# Designing a minibinder for a phage minor head protein

Target, a phage minor head protein from Escherichia coli: ANGDAPGVVEQNIVNRMDVSRSYARSIAQTEITNTLREANRREVKEAQVTLGMDTIMLWQSALMKTTRVTHAARHGKYYTPEEIDEFYSEGANRRNCHCAQIPALVMDGKPVILEKTQERLDKQREAWQDTAHK

Starting binder: SEEKKSGLLSFLKIIERQFEFFSEDDDEEDADELAKKYFKALLEVFSKNQIPPFFSRVSPVLNKPNPGKYFDDLLKSFENELKSN

Predicted structure:
Amino acid sequence: ANGDAPGVVEQNIVNRMDVSRSYARSIAQTEITNTLREANRREVKEAQVTLGMDTIMLWQSALMKTTRVTHAARHGKYYTPEEIDEFYSEGANRRNCHCAQIPALVMDGKPVILEKTQERLDKQREAWQDTAHK
Amino acid sequence: SEEKKSGLLSFLKIIERQFEFFSEDDDEEDADELAKKYFKALLEVFSKNQIPPFFSRVSPVLNKPNPGKYFDDLLKSFENELKSN
């Protein structure tokens, strides 16, 4: 009964194809994300040098079930381009990382961001940690 | 100079990417509030670097009822002017 009907067989094929497409999309997304992350860091460094612009980068994790704990812990926190370079140079941290680092201006010693946005990011990180800490 | 022009283009791209990323929610009030913070930051950076008063075009956008709606267009306009000159 359970899998031999033509519709069930087709669903199983679609599920396997969807997994294969998801994997291929993940690899392509990873390479695009690495390129964008590196370009963003390069542009931040250039603006710092040429304009004296005070900037930092906000870490945004995908917070998926498969996200590494050390990457999810960075969600909503701020890092310099150099700190991010160091993180991605260690071990396999850049492999399959779906995180982004978003440049942020610093004014009066604080990142320019809405208070509501910062609270949302912190709550998202904490919620993820509560479900993953087992 | 070419170095300052390149730095300004990088700065505008940074602001554009951050605004696009954080303005994805549907709350227009949050987008408007964020745009106002970035307008202030733009004015300070342009003033600090003695960029011509073309940033006076920022003030009319701030007076619109939904300034966040027009912020991206303003940034692209500045980028185009920098590339043209």
């Amino acid at each position: 009964a359970n899998g031999d009907a033509p519709g069930v067989v087709e669903q199983n094929i679609v599920n396997r194809m969807d997994v294969s497409r998801s994997y291929a999309r993940s690899i392509a997304q990873t390479e695009i994300t690495n390129t964008l992350r590196e370009a963003n860091r390069r542009e931040v460094k250039e603006a710092q040098v040429t304009l004296g612009m005070d900037t930092i980068m906000l870490w945004q994790s995908a917070l998926m079930k498969t996200t590494r704990v050390t990457h999810a812990a960075r969600h909503g926190k701020y890092y310099t381009p150099e700190e991010i370079d160091e993180f991605y140079s260690e071990g396999a941290n850049r492999r399959n990382c779906h995180c982004a680092q978003i440049p942020a201006l610093v004014m009066d010693g604080k990142p320019v961001i809405l208070e509501k946005t910062q609270e949302r990011l912190d709550k998202q990180r904490e919620a993820w940690q509560d479900t993953a800490h087992k | 100079s070419e170095e300052k022009k390149s730095g300004l283009l990088s700065f505008l791209k940074i602001i554009e990417r951050q605004f696009e990323f954080f303005s994805e929610d549907d709350d227009e009030e949050d987008a408007d509030e964020l745009a106002k913070k970035y307008f202030k930051a733009l004015l300070e950076v342009f003033s600090k670097n003695q960029i011509p008063p073309f940033f006076s075009r920022v003030s009319p956008v701030l007076n619109k009822p939904n300034p966040g709606k027009y912020f991206d267009d303003l940034l692209k306009s500045f980028e185009n002017e920098l590339k043209s000159n």

All structures and mutation outcomes here are computed predictions, not measurements.

## Helix 1 and helix 2 contacts

With Ser6→Lys + Tyr38→Leu, the design is predicted to rank above the starting sequence as a binder. On binder helix 1, Ser6 hydrogen-bonds to target Glu46, whereas Lys6 lies against that residue, bringing a positive charge near an acid. On helix 2, Tyr38 rests on target Val112, which the smaller Leu38 only grazes, and binder Lys40 loses contact with target Met107. The contacts do not clearly explain the gain, and neither mutation is tested alone. This variant becomes the incumbent, the design on which further mutations are made.

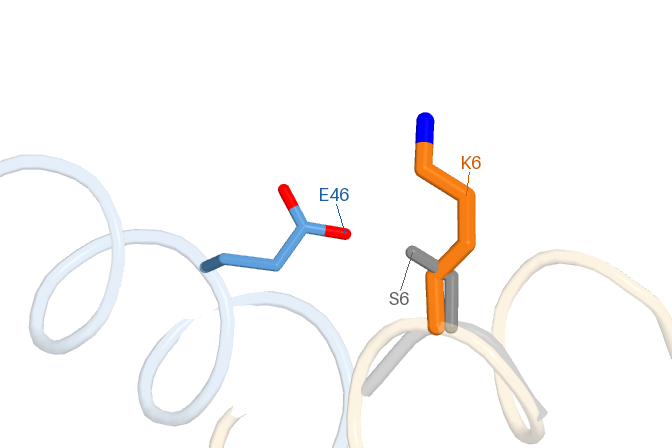
Ser6→Lys beside target Glu46, with the old binder laid onto the new pose, the old side chain in gray, the new one in orange and the target in blue. The close-ups each come from a single predicted structure, whose polar contacts are dashed; a bond that most other predictions lack is treated as absent in the text.

Glu3→Arg + Ala41→Val seems binding-neutral in the prediction. Binder position 3 only brushes target Glu46 and Thr50 with either charge. On helix 2, Val41 keeps the alanine's contact with target Met107 and also reaches Leu105. Binder Leu38 and Lys40 gain packing, but binder Arg17, Phe22 and Glu44 each give up an interaction, so gains and losses may cancel. The incumbent stays.

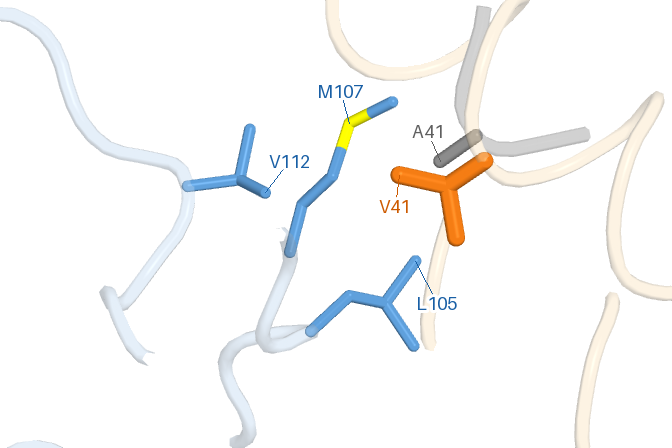
Ala41→Val with target Leu105, Met107 and Val112.

## The connecting loop and its flanking helices

The Glu3→Asp + Glu20→Asp + Phe22→Ile variant is predicted to bind about as strongly as the incumbent. Binder position 3 remains at the fringe, and position 20 has no lasting target contact with either acid. In the loop after helix 1, Phe22 lies against target Leu58, Ile113 and Thr117, while Ile22 retains only Thr117. The aromatic ring therefore appears dispensable, and none of these mutations is kept.

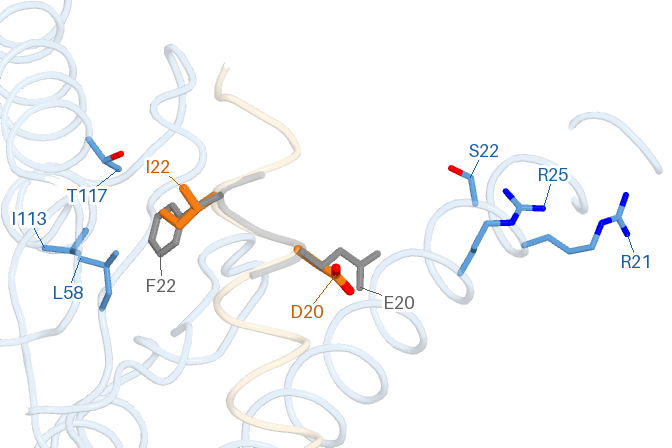
Phe22→Ile and Glu20→Asp with target Arg21, Ser22, Arg25, Leu58, Ile113 and Thr117.

If Asp27→Tyr is applied to the incumbent, binding is expected to stay flat. Asp27, in the binder's loop, makes only glancing contact with target Lys116, and the tyrosine finds no consistent partner. A large side chain presumably offers little when it has no surface to cover. Asp27 remains.

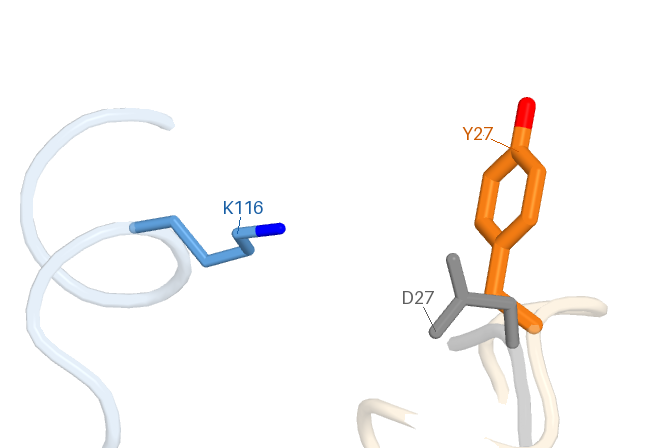
Asp27→Tyr with target Lys116.

With Asp30→Ser, the predicted ranking is level with the incumbent's. Asp30, on binder helix 2, packs against target Leu114 and Lys116 and forms a salt bridge with the lysine. Serine replaces all of this with a hydrogen bond to the same lysine, suggesting that a small polar group can stand in for the charge. The mutation is not adopted.

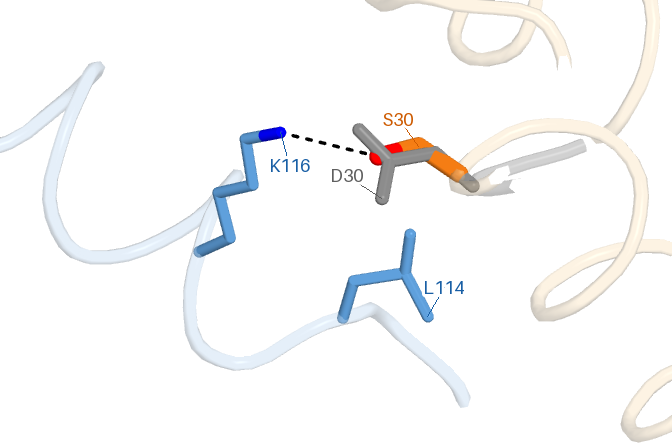
Asp30→Ser with target Leu114 and Lys116.

Glu3→Arg + Gly7→Ala + Phe22→Leu + Leu42→Met seems to help modelled binding. On helix 1, Arg3 turns a marginal contact into a salt bridge with target Glu46 and a hydrogen bond with Thr50. Where Gly7 hardly reaches the target helix, the methyl group of Ala7 settles against its Ala47, Thr50 and Leu51. Leu22 gives up the phenylalanine's packing and merely skims target Leu114 and Thr117, while binder position 42 stays out of the interface. Helix 2 also engages more: binder Leu38 meets target Val112, binder Val45 meets target Leu51, and binder Lys48 hydrogen-bonds to the backbone of target Gly52.

Ala7 is a plausible contributor, since alanine can fill a shallow gap and favors a helix more than glycine does. Arg3 makes no such bonds in its earlier pairing with Val41, so its role seems to depend on context. No mutation is isolated, and all four enter the incumbent.

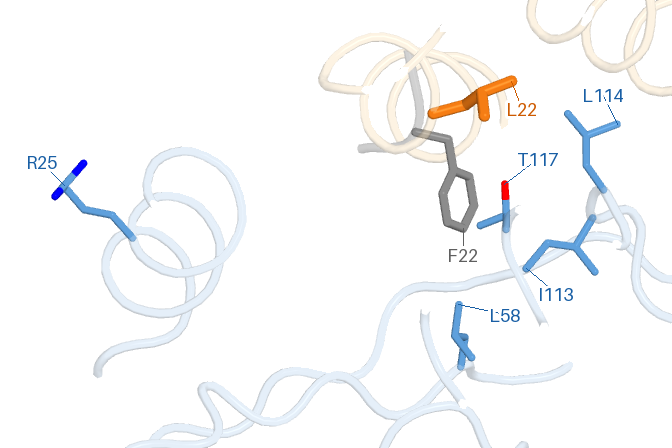
Phe22→Leu with target Arg25, Leu58, Ile113, Leu114 and Thr117.

The Asp25→Asn variant is expected to bind as strongly as the incumbent. Asp25 in the binder's loop just reaches target Arg120, and the neutral asparagine loses that touch. Neighboring binder Glu24 picks up a salt bridge to target Arg120 and a hydrogen bond to Thr117, which may compensate. Binder Leu22 also gains target Leu58, as binder Phe21 leaves target Gln60. The incumbent is unchanged.

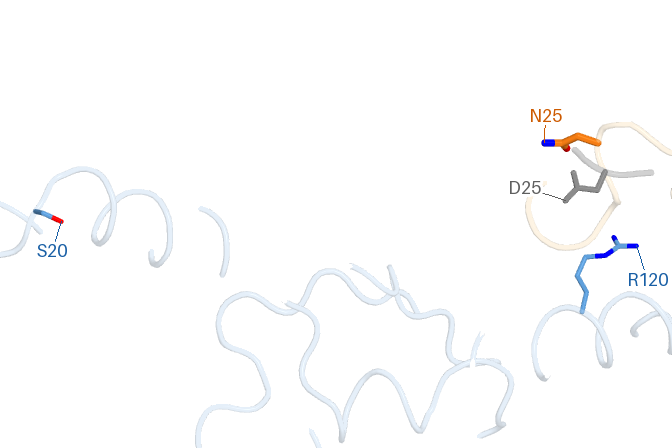
Asp25→Asn with target Ser20 and Arg120.

If Arg17→Ala + Asp25→Ala is applied, predicted binding holds steady. In the incumbent, Arg17 on helix 1 forms a salt bridge with target Glu31 and Asp25 grazes target Arg120; neither alanine keeps a target contact. Binder Glu24 again pairs with target Arg120, and binder Gln18 gains packing against target Pro103. The lost salt bridge appears replaceable, but the alanines are not carried forward.

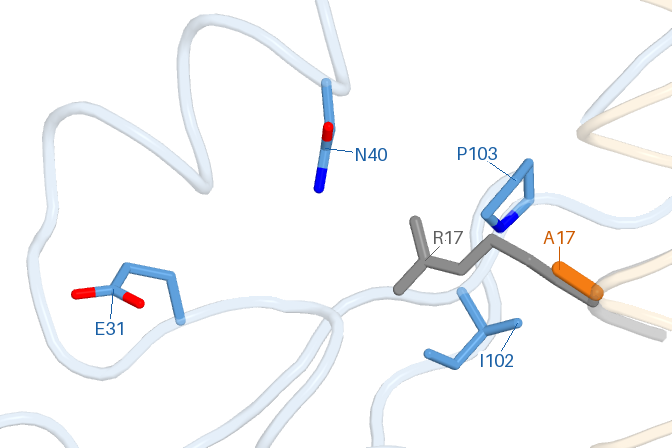
Arg17→Ala with target Glu31, Asn40, Ile102 and Pro103.

With Arg17→Pro, the design is predicted to rank below the incumbent as a binder. Proline also removes the salt bridge to target Glu31, while binder Ala41 gains contact with target Leu105. Because alanine is tolerated here, the missing charge is an unlikely explanation. More probably proline, which lacks a backbone amide hydrogen, disturbs helix 1. Arg17 stays.

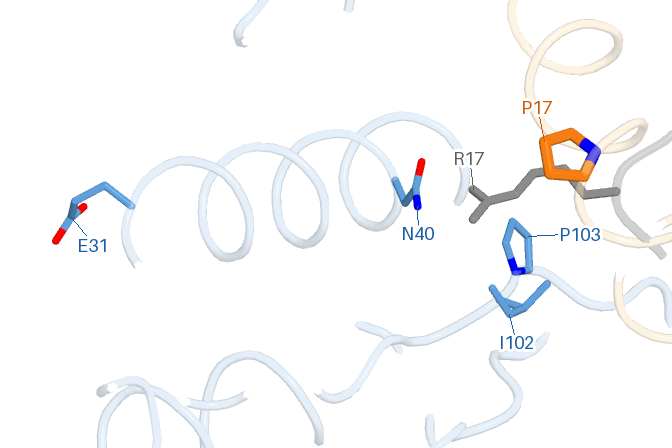
Arg17→Pro with target Glu31, Asn40, Ile102 and Pro103.

## The surface around target Leu51, Leu105 and Met107

Lys4→Pro + Lys48→Asp + Asn49→Arg seems to hurt computed binding. On binder helix 2, Lys48 and Asn49 hydrogen-bond to the target backbone at Gly52 and Leu51, respectively, and Asn49 also packs against that leucine. Asp48 cannot donate such a bond and loses contact, while Arg49 only grazes the leucine. Pro4, early in helix 1, gives up the lysine's light touch on target Thr50 and Leu51.

The pose shifts as well. Binder Leu8 leaves target Leu51, and binder Gln18 trades its hydrogen bonds to the target backbone at Leu105 and Val112 for a bond at Pro103. New polar links form to target Lys116 and Arg120. The original backbone bonds may hold the binder in register, though the proline could share the blame. All three mutations are dropped.

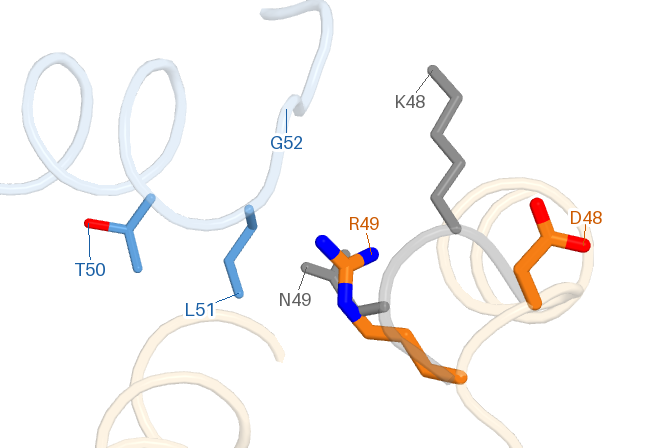
Asn49→Arg and Lys48→Asp with target Thr50, Leu51 and Gly52.

The Glu44→Met variant probably matches the incumbent in predicted affinity. On binder helix 2, both glutamate and methionine lie against target Met107. The more hydrophobic side chain finds no new partner, which may be why it adds nothing. Glu44 is retained.

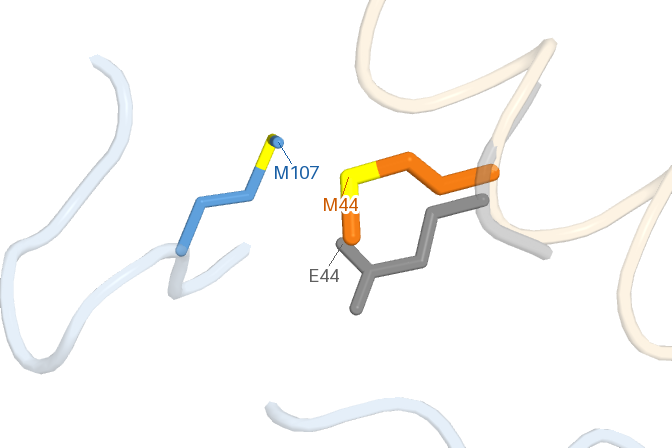
Glu44→Met with target Met107.

If Ala7→Lys + Asp30→Met is applied, binding is expected to go down. Lys7 still meets target Thr50 and Leu51 and adds a hydrogen bond to the Thr50 backbone, but it loses target Ala47. Met30 lies against target Leu114 and Thr117, with no polar link to Lys116. Binder Leu8, Phe21 and Leu38 all lose packing, although binder Glu24 gains a salt bridge to target Arg120. Lysine may be too long for the alanine's niche, and methionine cannot supply the hydrogen bond that Ser30 does. Either could account for the decline, and neither is kept.

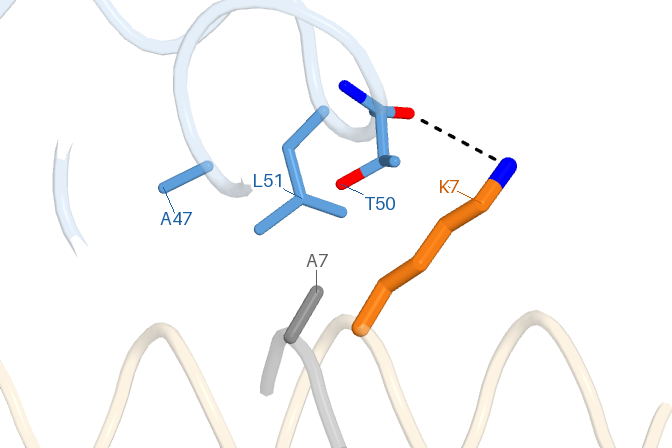
Ala7→Lys with target Ala47, Thr50 and Leu51.

With Phe11→Leu, the design is predicted to rank above the incumbent as a binder. This helix 1 position packs against target Leu51, Met53 and Leu105 both before and after. The gain belongs to this mutation alone, but the unchanged partners do not explain it. Perhaps the smaller, branched leucine fits the aliphatic patch more comfortably than a flat ring does. Leu11 joins the incumbent.

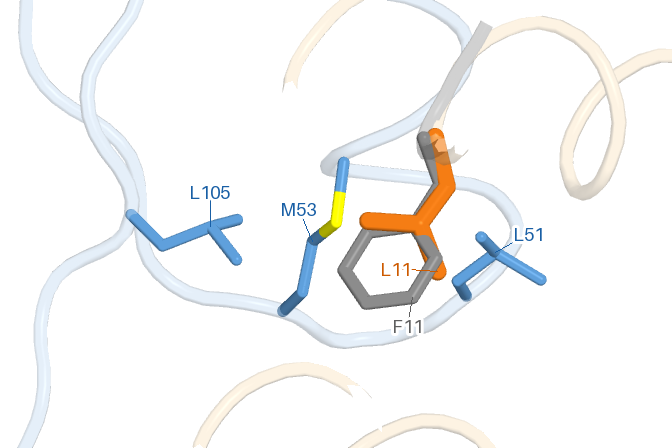
Phe11→Leu with target Leu51, Met53 and Leu105.

Ile15→Ala + Ala41→Val appears to improve predicted binding. On helix 1, Ala15 largely withdraws from target Leu105, which the isoleucine packs against. On helix 2, Val41 brings more bulk to target Leu105 and Met107, both already contacted by Ala41. Binder Ile14 exchanges target Val44 for Ala104, binder Lys37 moves from target Leu114 to Met107 and Val112, and binder Arg3 loses its salt bridge.

Val41 gives no net gain in its earlier variant, so it may need room freed by Ala15 or Leu11, or Ala15 may help by itself. Both mutations are carried forward.

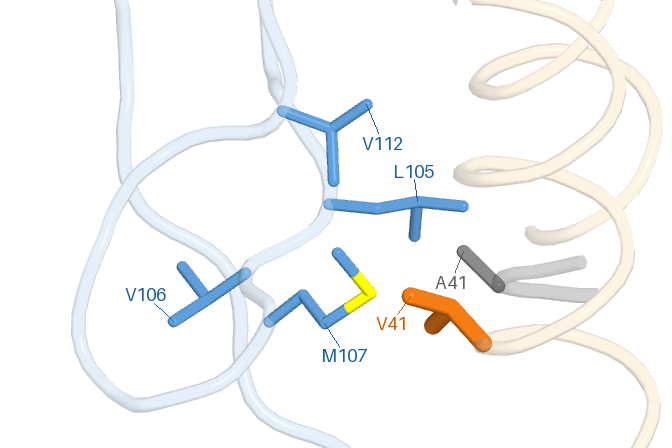
Ala41→Val with target Leu105, Val106, Met107 and Val112.

## Helix 1 along the target helix

The Ser10→Thr + Gly68→Ala + Leu82→Ile variant is predicted to bind more strongly than the incumbent. Thr10 preserves the serine's hydrogen bond and packing with target Glu43 and, with an extra methyl group, also reaches Ala47. Binder Ile14 regains target Val44, while binder Asp30 leaves target Leu114. Positions 68 and 82, on binder helix 4, make no lasting target contact before or after. Thr10 offers the most direct explanation, but an effect of the other two on the fold cannot be excluded. All three enter the incumbent.

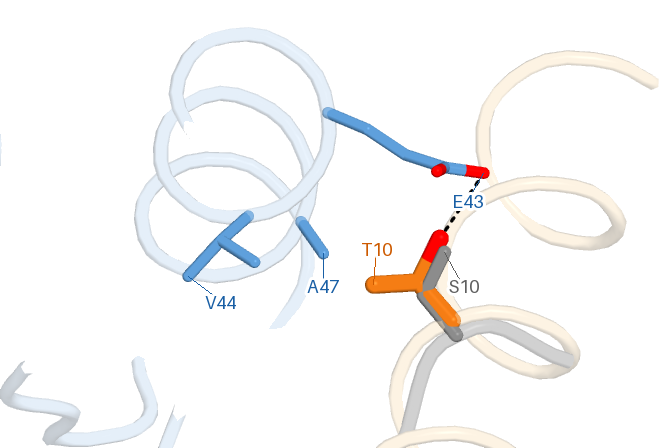
Ser10→Thr with target Glu43, Val44 and Ala47.

If Thr10→Val is applied, computed binding stays about the same. Valine has a similar shape but no hydroxyl, so it loses the hydrogen bond to target Glu43 while packing against Glu43, Ala47 and now Val44. Binder Val45 loses contact with target Met53. Added nonpolar contact may offset these losses, suggesting that the hydrogen bond is optional. Thr10 stays.

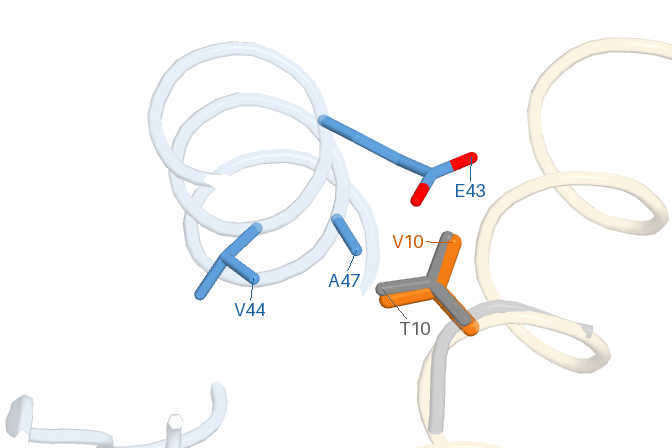
Thr10→Val with target Glu43, Val44 and Ala47.

With Ala7→Tyr + Glu33→Gln, the design is predicted to rank far below the incumbent as a binder. Tyr7 holds on to target Leu51 but loses Ala47 and Thr50. Binder Leu11 also separates from target Leu51, binder Ile14 from target Val44, and binder Asp26 from its salt bridge with target Lys116. On helix 2, Gln33 rests on target Leu114 just as the glutamate does. Although it is not tested alone, the tyrosine is the likelier cause, as its ring could wedge helix 1 away from the target. The incumbent stands.

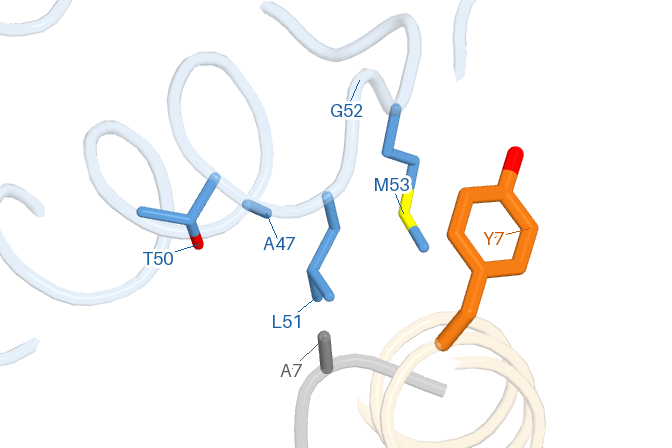
Ala7→Tyr with target Ala47, Thr50, Leu51, Gly52 and Met53.

## The whole interface

The best design is the incumbent established by Ser10→Thr + Gly68→Ala + Leu82→Ile. It also carries Arg3, Lys6, Ala7, Leu11, Ala15, Leu22, Leu38, Val41 and Met42 from earlier variants. It ranks far above the start as a predicted binder, and its interface is modelled with confidence.

Final binder: SERKKKALLTLLKIAERQFEFLSEDDDEEDADELAKKLFKVMLEVFSKNQIPPFFSRVSPVLNKPNPAKYFDDLLKSFENEIKSN

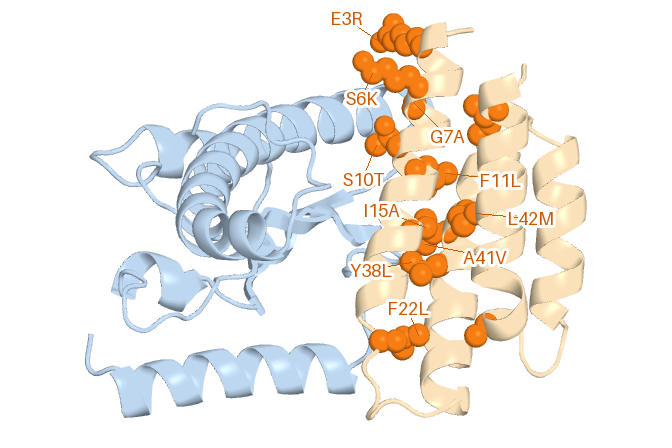
The final complex, with the target in pale blue, the binder in pale orange and side chains that differ from the start as orange spheres.

The predictions favor closely fitting, modestly sized side chains over target Ala47, Leu51, Met53, Leu105 and Met107. On binder helix 1, that means alanine at 7, threonine or valine at 10, and leucine over phenylalanine at 11, supported by Leu8 and Ile14. Binder Leu38, Val41 and Val45 continue this nonpolar face on helix 2, with Val41 favored alongside a small Ala15. Binder Phe21 and Leu34, neither of them varied, cover target Leu58 and Leu114, respectively.

The favored designs also keep hydrogen bonds to the target backbone, from binder Gln18 to target Leu105 and Val112, and from binder Lys48 and Asn49 to target Gly52 and Leu51. Binder Asp26 and Asp30 complement target Lys116, though serine serves about as well at 30, and the charges at binder positions 17, 25, 27 and 44 seem to matter little. The predictions argue against proline within helix 1 and, on the evidence of combined mutations, against bulky residues at position 7 or replacements at 48 and 49 that give up the backbone bonds.